# Reading a Nanobody's Interface with a Bacterial Ester Cyclase

Two sequences set the scene.

Target, a bacterial ester cyclase (possibly one domain of it): MSSNLEGNKALGRRFFAAIESGNFSVFDEIVTQDYDDHLAGQGRGREALKQYFAGLHSAFADLKLPISAIVAEGDQVAVLNAVRGTHKGDFAGVKATGREINTMAFRLYRIENGHLAEHWEVADFSTLMQQLQG

Starting binder, a nanobody numbered sequentially along the chain: QVQLQESGGGLVQPGGSLRLSCAASGLISRLALYSWYRQAPGKERELVATTFVAADVEQYADSVKGRFTISRDNAKNTVSLQMNSLKPEDTAVYYCNLASILRGKLDQYWGQGTQVTVSS

In silico complex, binder last:
């Protein structure tokens, strides 16, 4: 039980490191093929997830997702992370501004057979948009 | 089915202090996040401070760092926001938020808000 909880937290940390580094081939090892992301407008599956983060790296230079807290319980992992970067490309209809972003996101993952299988998110989108618009 | 009720708002002079409190009723997951948001007239709602139910981790908006402190009492299902060195720019309705998992689903719950007014 506790070793599964630590393993699930390690899986979450590995996922975030892969996002930050842009090494999305790691997703083939740790994300299910049919990954169920509950964000509106997101495509379903592992390949859609890769496309989403490739887009995020195109919009923000020096993308960082520092984890403030990671908690595991049962087959779920909750992550509180910041989202930091420099706005260098189009995002949400806003052309690059060069502004720095620093917002927060709360994320939940369900783990299935050592893989991230399902995701929910609460993000501070209003702060992000304020930072982009000045 | 969580309900949140804020209290502690009011009128205060610049440089003063207020303590907001939020009581949560209902089932609260250990994988849950308390947050305080605020909304000033004519502005979008913004995150002020946040903390986990299950861990002593706190995050603050840059505009309130060093002045505001979020805390929680899990035995009473409450979260508080100590606001020191208040400025007119802190004038807003303050909302308590809980992002919580119930039945394998992440939901958000909001209180009705409490007014904070900072004026000379």
């Amino acid at each position: 039980m506790s070793s599964n909880l630590e393993g699930n937290k390690a899986l979450g940390r590995r996922f975030f490191a892969a996002i930050e580094s842009g090494n999305f081939s790691v997703f083939d090892e740790i994300v299910t093929q049919d990954y169920d992301d509950h964000l509106a407008g997101q495509g379903r599956g592992r390949e859609a997830l890769k496309q989403y983060f490739a887009g995020l790296h195109s919009a923000f230079a020096d993308l960082k997702l520092p984890i403030s807290a990671i908690v595991a319980e049962g087959d779920q992992v909750a992550v509180l992370n910041a989202v930091r970067g420099t706005h260098k490309g189009d995002f949400a209809g806003v052309k690059a501004t060069g502004r720095e972003i620093n917002t927060m996101a709360f994320r939940l993952y369900r783990i299935e057979n050592g893989h991230l299988a399902e995701h929910w998110e609460v993000a501070d989108f209003s702060t992000l948009m304020q930072q982009l618009q000045g | 089915q969580v309900q949140l009720q804020e209290s502690g708002g009011g009128l205060v002079q610049p440089g003063g202090s207020l303590r907001l409190s939020c009581a949560a009723s209902g089932l609260i997951s250990r994988l849950a996040l308390y947050s305080w948001y605020r909304q000033a007239p004519g502005k979008e709602r913004e995150l002020v401070a946040t903390t986990f139910v299950a861990a002593d981790v706190e995050q603050y908006a840059d505009s309130v760092k060093g002045r505001f402190t979020i805390s929680r009492d899990n035995a009473k299902n409450t979260v508080s926001l100590q606001m020191n060195s208040l400025k007119p720019e802190d004038t807003a309705v303050y909302y308590c938020n809980l992002a919580s998992i119930l039945r394998g689903k992440l939901d958000q719950y909001w209180g009705q808000g409490t007014q904070v007014t900072v004026s000379s």

## The site

Every structure and every outcome in this talk was computed; nothing was tested at the bench.

The site lay mostly on the target's strands. Much of it was greasy: Val71, Ala78, Leu80, Met104, Phe106, Leu108, Trp120 and Val122. Polar groups sat among these, including Ser68, Asn102 and Thr103. The starting nanobody met the site with all three of its CDR loops and part of its framework. Leu31 and Leu33 came from CDR1, Phe52, Val57 and Gln59 from CDR2, and Ala99, Ile101 and Leu106 from CDR3.

Each variant below was built on the best design so far, which I will call the template.

## CDR1 against the greasy strands

The first variant carried L33G, in CDR1. Its predicted binding was greatly reduced. Leu33 had packed against the target's Leu80 and Phe106, whereas the glycine variant settled into no reliable modelled pose. A likely reason is that glycine has no side chain to fill the space leucine had occupied. The starting design remained the template.

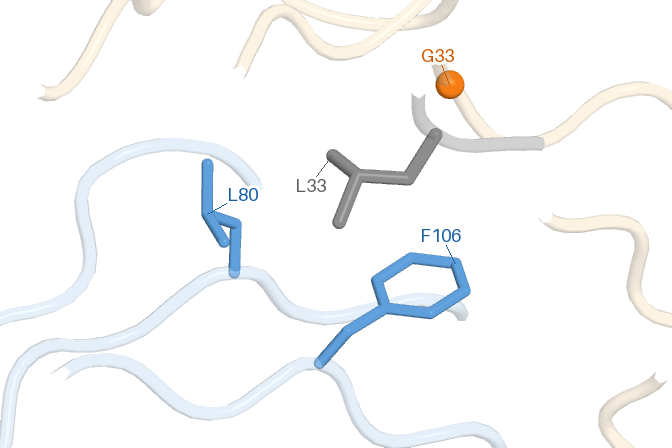
L33G in close-up, laid onto the earlier design's pose, with the old side chain gray, the new one orange, and target residues Leu80 and Phe106 blue. Each close-up shows one of several predicted models, with close polar atoms joined by dashes; the text follows the consensus of the predictions, so the two can differ.

## CDR2 and the polar strand residues

The next variant carried Q59R, in CDR2, and was a better predicted binder. Gln59 had hydrogen-bonded to the target's Ser68 and packed on Met104. Arg59 kept the Met104 contact but hydrogen-bonded instead to Asn102 and to the backbone of Thr103. Phe52 lost its contact with Leu80 along the way. The longer, charged side chain probably suited this polar stretch better. Q59R was carried forward into the template.

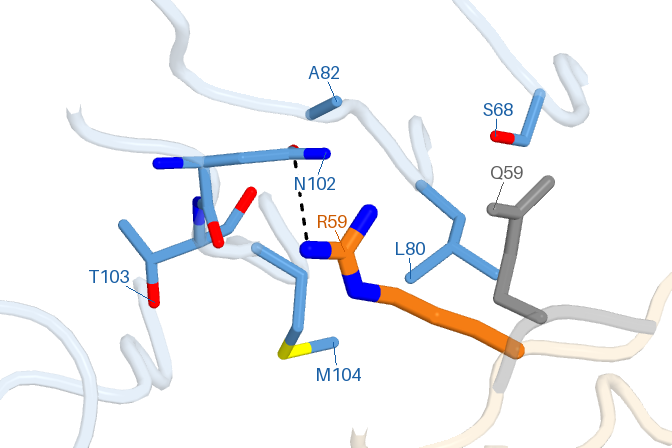
Q59R in close-up, with target residues Ser68, Asn102, Thr103 and Met104 among those drawn.

Two CDR2 replacements came next, T50V and V57Q. Together they were predicted to be very harmful. Thr50 had made only marginal contact with the target's Met104, while Val57 had packed on Ser68 and Ala69. No dependable pose emerged for the pair. Polar glutamine may have been a poor substitute for greasy valine, but the two effects cannot be separated. The template stood.

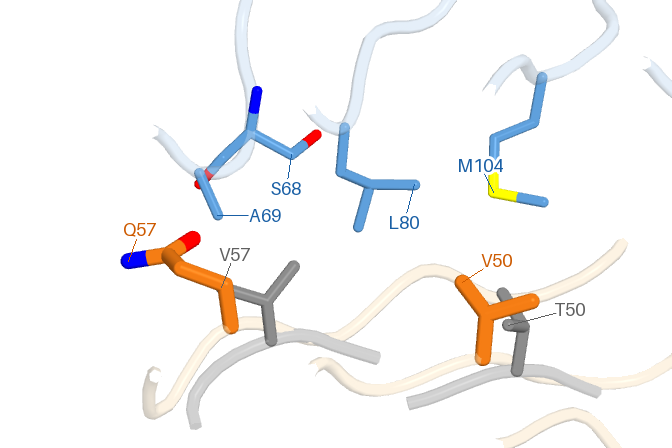
T50V and V57Q in close-up, with target residues Ser68, Ala69, Leu80 and Met104.

Then R59Q, which restored the original CDR2 residue, was paired with A99V in CDR3. Predicted affinity fell sharply. Gln59 went back to bonding with the target's Ser68, giving up Asn102 and Thr103. Val99 kept Ala99's contact with Phe106 and added Val122, but the neighboring Leu106 lost Phe106 and Gln108 lost Val122. Losing arginine's charge and reach may have contributed, though A99V shares the blame. The Arg59 template was kept.

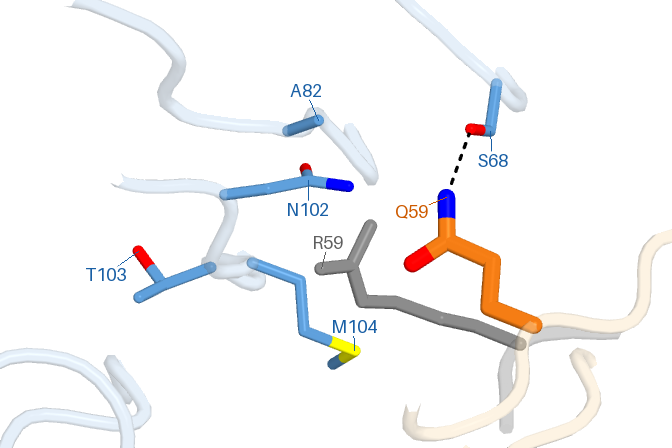
R59Q in close-up, with target residues Ser68, Asn102, Thr103 and Met104 among those drawn.

F52I in CDR2 and Q108V in CDR3 were tried together, and the variant was predicted to bind much worse. In the template, Phe52 packed on the target's Ala69, Val71 and Phe106, and Gln108 on Val122. The modelled complex no longer held a clear arrangement. Isoleucine is smaller than phenylalanine and lacks its aromatic ring, which may have left the strands poorly covered. The template did not change.

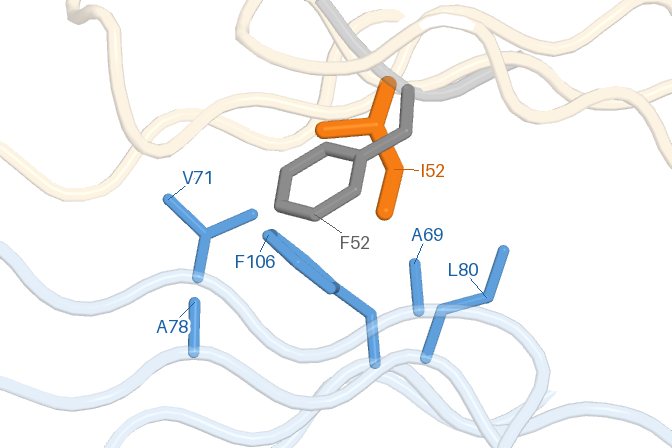
F52I in close-up, with target residues Ala69, Val71, Ala78, Leu80 and Phe106.

## Where the loops work together

L31A in CDR1 was combined with G104W in CDR3. Predicted binding was greatly reduced. Leu31 had packed on the target's Val71, Glu73 and Ala78, and the backbone of Gly104 had hydrogen-bonded to Gln76. Neither contact could be traced in a trustworthy pose afterward. Alanine offers less greasy surface than leucine, and tryptophan adds great bulk where there had been none; either could have done the damage. The template stayed as it was.

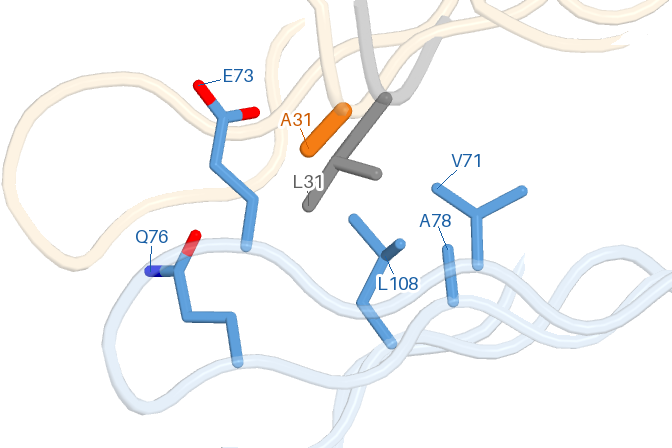
L31A in close-up, with target residues Val71, Glu73, Gln76, Ala78 and Leu108.

A32Y in CDR1 and V57T in CDR2 followed, and this variant was a far poorer predicted binder. Ala32 had only grazed the target's Phe106, while Val57 had packed on Ser68 and Ala69. The model again found no convincing placement. Threonine is close to valine in size but more polar, and tyrosine is much larger than alanine, so both are suspects. Neither replacement was kept.

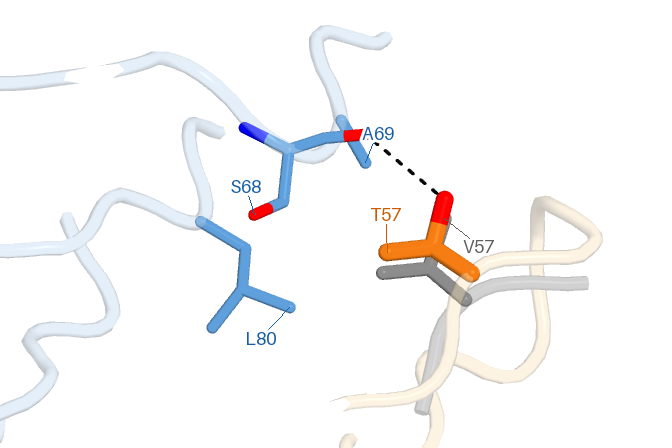
V57T in close-up, with target residues Ser68, Ala69 and Leu80.

I28D in CDR1 was paired with V57I in CDR2. Predicted affinity rose. Residue 28 had no steady target contact before or after. Ile57 held on to the target's Ser68 and exchanged Ala69 for Leu80. Phe52 regained Leu80 and Ala99 reached Val122, while Leu31 lost Glu73 and Ala78. Isoleucine's extra greasy bulk may have helped, but the gain belongs to the pair. Both replacements entered the template.

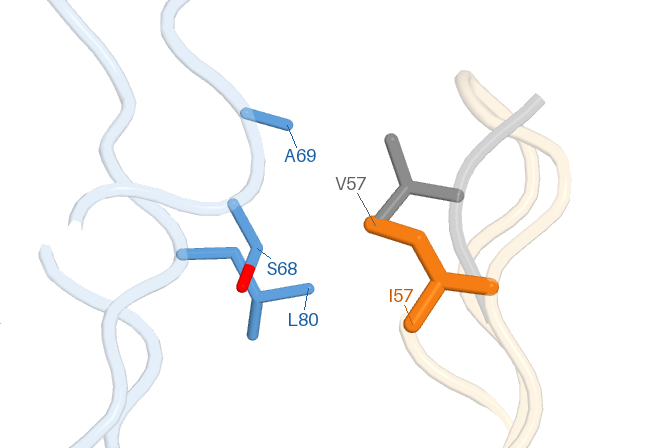
V57I in close-up, with target residues Ser68, Ala69 and Leu80.

## CDR3 beside Trp120 and Val122

F52H in CDR2 was tried with L106M in CDR3, and the two were predicted to be very harmful together. Phe52 had packed on the target's Ala69, Leu80 and Phe106. Leu106 had covered a broad patch: Phe106, Arg107, Leu108, Trp120, Glu121 and Val122. No firm pose was left to compare. Histidine is more polar than phenylalanine, a plausible mismatch with greasy neighbors, but L106M was not tested apart from it. The template held.

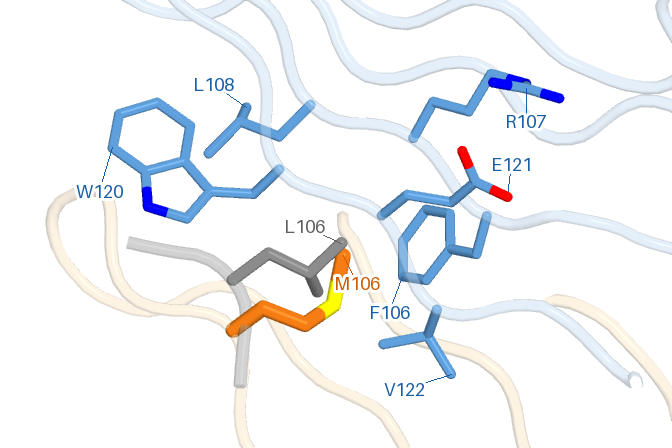
L106M in close-up, with target residues Phe106, Arg107, Leu108, Trp120, Glu121 and Val122.

I101V and L106Y, both in CDR3, made up the next variant. It was predicted to bind much worse. Val101 preserved Ile101's contact with the target's Leu108. Tyr106 kept only Trp120 and Val122 from leucine's larger set, and the backbone bond from Gly104 to Gln76 disappeared. Tyrosine's bulk and polar hydroxyl may have fitted this patch less well than leucine. The template was unchanged.

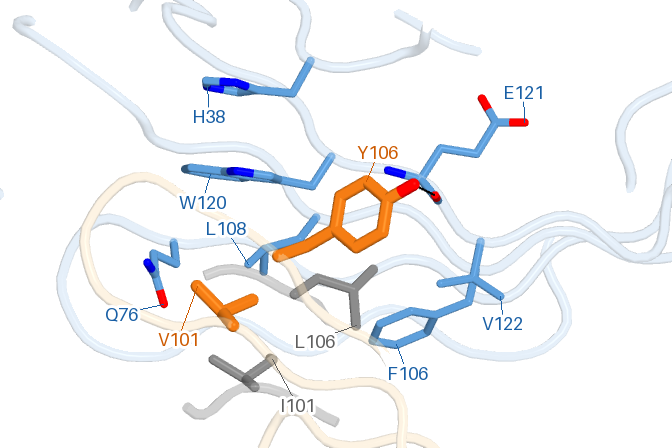
I101V and L106Y in close-up, with target residues Gln76, Phe106, Leu108, Trp120 and Val122 among those drawn.

## CDR1 and CDR2 revisited

L33Y in CDR1 was joined with F52I in CDR2, and predicted affinity fell steeply. Leu33 had packed on the target's Leu80, Met104 and Phe106, and Phe52 on Ala69, Leu80 and Phe106. The prediction gave no stable picture of the new interface. The swap put a larger side chain at one position and a smaller one at the other, which may have upset the packing around Leu80 and Phe106. The template went on as before.

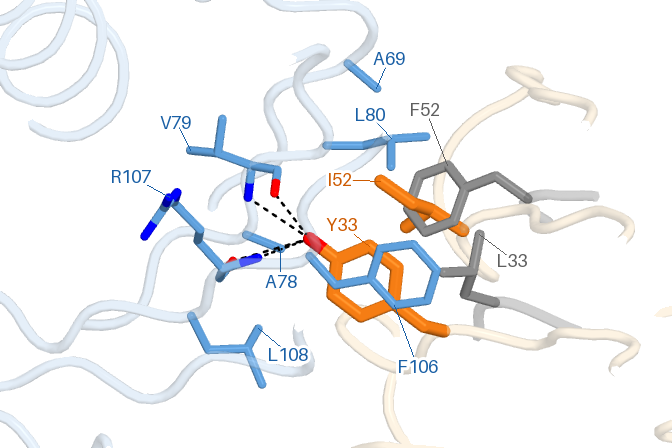
L33Y and F52I in close-up, with target residues Ala69, Leu80 and Phe106 among those drawn.

I57G in CDR2 and G104T in CDR3 were then combined. The result was a far poorer predicted binder. Ile57 had packed on the target's Ser68 and Leu80, and Gly104's backbone had bonded to Gln76. Neither could be followed into a credible pose. Glycine removed the greasy side chain at 57, a likely cost, though G104T may have added its own. Neither was adopted.

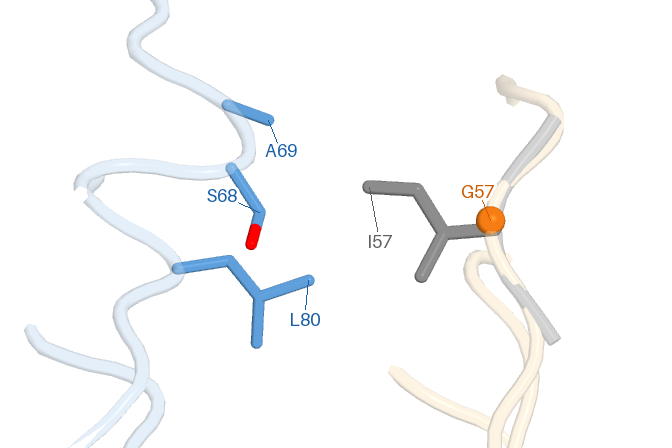
I57G in close-up, laid onto the earlier design's pose, with target residues Ser68, Ala69 and Leu80.

L31G, in CDR1, was tried alone. Predicted binding was reduced, though less drastically than in many of the earlier variants. Leu31 had packed on the target's Val71; Gly31 managed only a faint touch on Phe106. The missing greasy side chain is the simplest explanation. Leu31 stayed in the template.

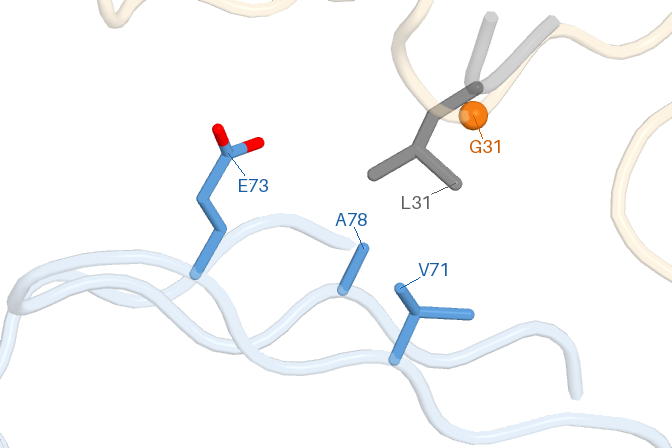
L31G in close-up, with target residues Val71, Glu73 and Ala78.

## CDR3 and the outlying positions

L102Y, in CDR3, was also tried alone, and predicted binding was essentially unchanged. Neither leucine nor tyrosine made a steady contact with the target, which probably explains the indifference. Nearby, Ala99 picked up the target's Phe106. The replacement appeared harmless, but it was not carried forward.

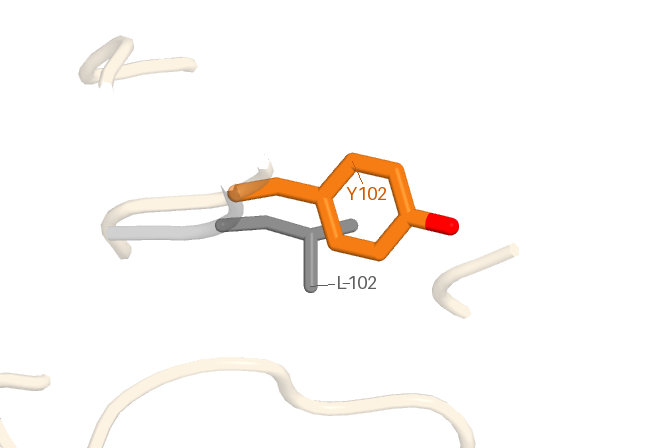
L102Y in close-up, where no target residue is close enough to be drawn.

D28I in CDR1, a return to the starting residue, was paired with A99V in CDR3. Together they were predicted to be very harmful. Residue 28 again touched nothing steadily. Val99 kept the target's Val122 and gained Phe106, yet Lys105 lost Trp120, and Leu106 lost Phe106 and Arg107. Valine's extra bulk may have disturbed its CDR3 neighbors, but D28I cannot be excluded. The template kept Asp28 and Ala99.

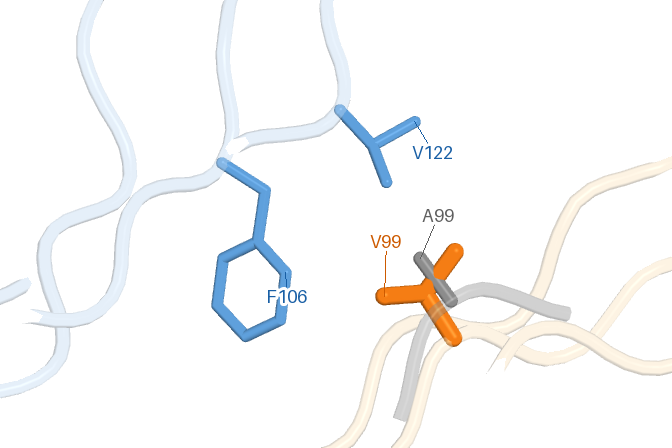
A99V in close-up, with target residues Phe106 and Val122.

A55G in CDR2 and S100T in CDR3 came together next, and the variant was a better predicted binder. Ala55 had barely met the target's Ala69, and Gly55 made no steady contact; residue 100 had none before or after. The contacts do not account for the gain, and neither replacement can claim it alone. Both were carried forward.

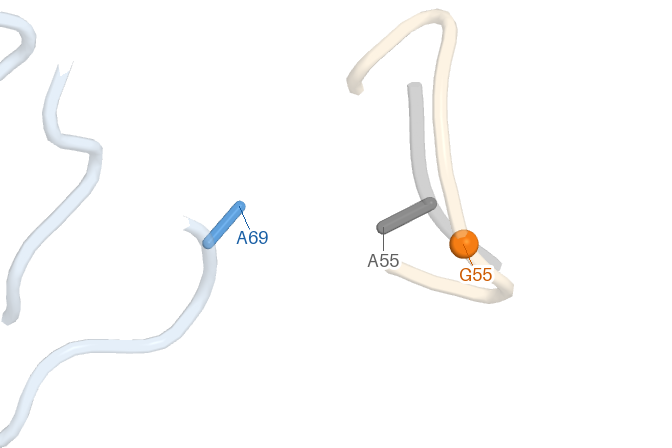
A55G in close-up, with target residue Ala69.

## The resulting design

That variant was the best of the series, and by a large margin a better predicted binder than the starting design. It combined I28D, A55G, V57I, Q59R and S100T.

Final binder: QVQLQESGGGLVQPGGSLRLSCAASGLDSRLALYSWYRQAPGKERELVATTFVAGDIERYADSVKGRFTISRDNAKNTVSLQMNSLKPEDTAVYYCNLATILRGKLDQYWGQGTQVTVSS

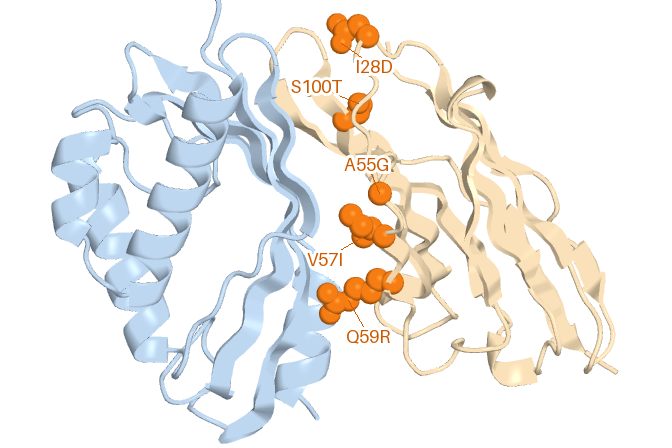
The whole final complex, with the target pale blue, the binder pale orange, and the side chains that differ from the start shown as orange spheres.

## What this target wants from a binder

The predictions favor a greasy core shared by all three loops. Leucine suited position 33, where glycine alone was very costly, and position 31, where glycine alone was also harmful. Phe52 and Leu106 made broad contacts with the strands, and every replacement tried there lost heavily, though always alongside another change.

At position 57 the predictions favor a branched, greasy side chain. Isoleucine appeared in an improved pair, while glutamine, threonine and glycine all appeared in failing ones. Position 59 is the polar exception: arginine helped on its own, reaching Asn102 and Thr103.

Two CDR3 positions seem to call for restraint. Gly104 offered its backbone to Gln76, and both larger residues tried there came with large losses. Ala99 is probably best left small, since valine featured in two poor variants; in neither was it tested alone.

The things to avoid, then, are trimming the greasy contacts, putting polar groups among them, and adding bulk at Gly104. Positions 28, 55 and 100 were part of improved pairs without steady contacts of their own, so their individual value remains open.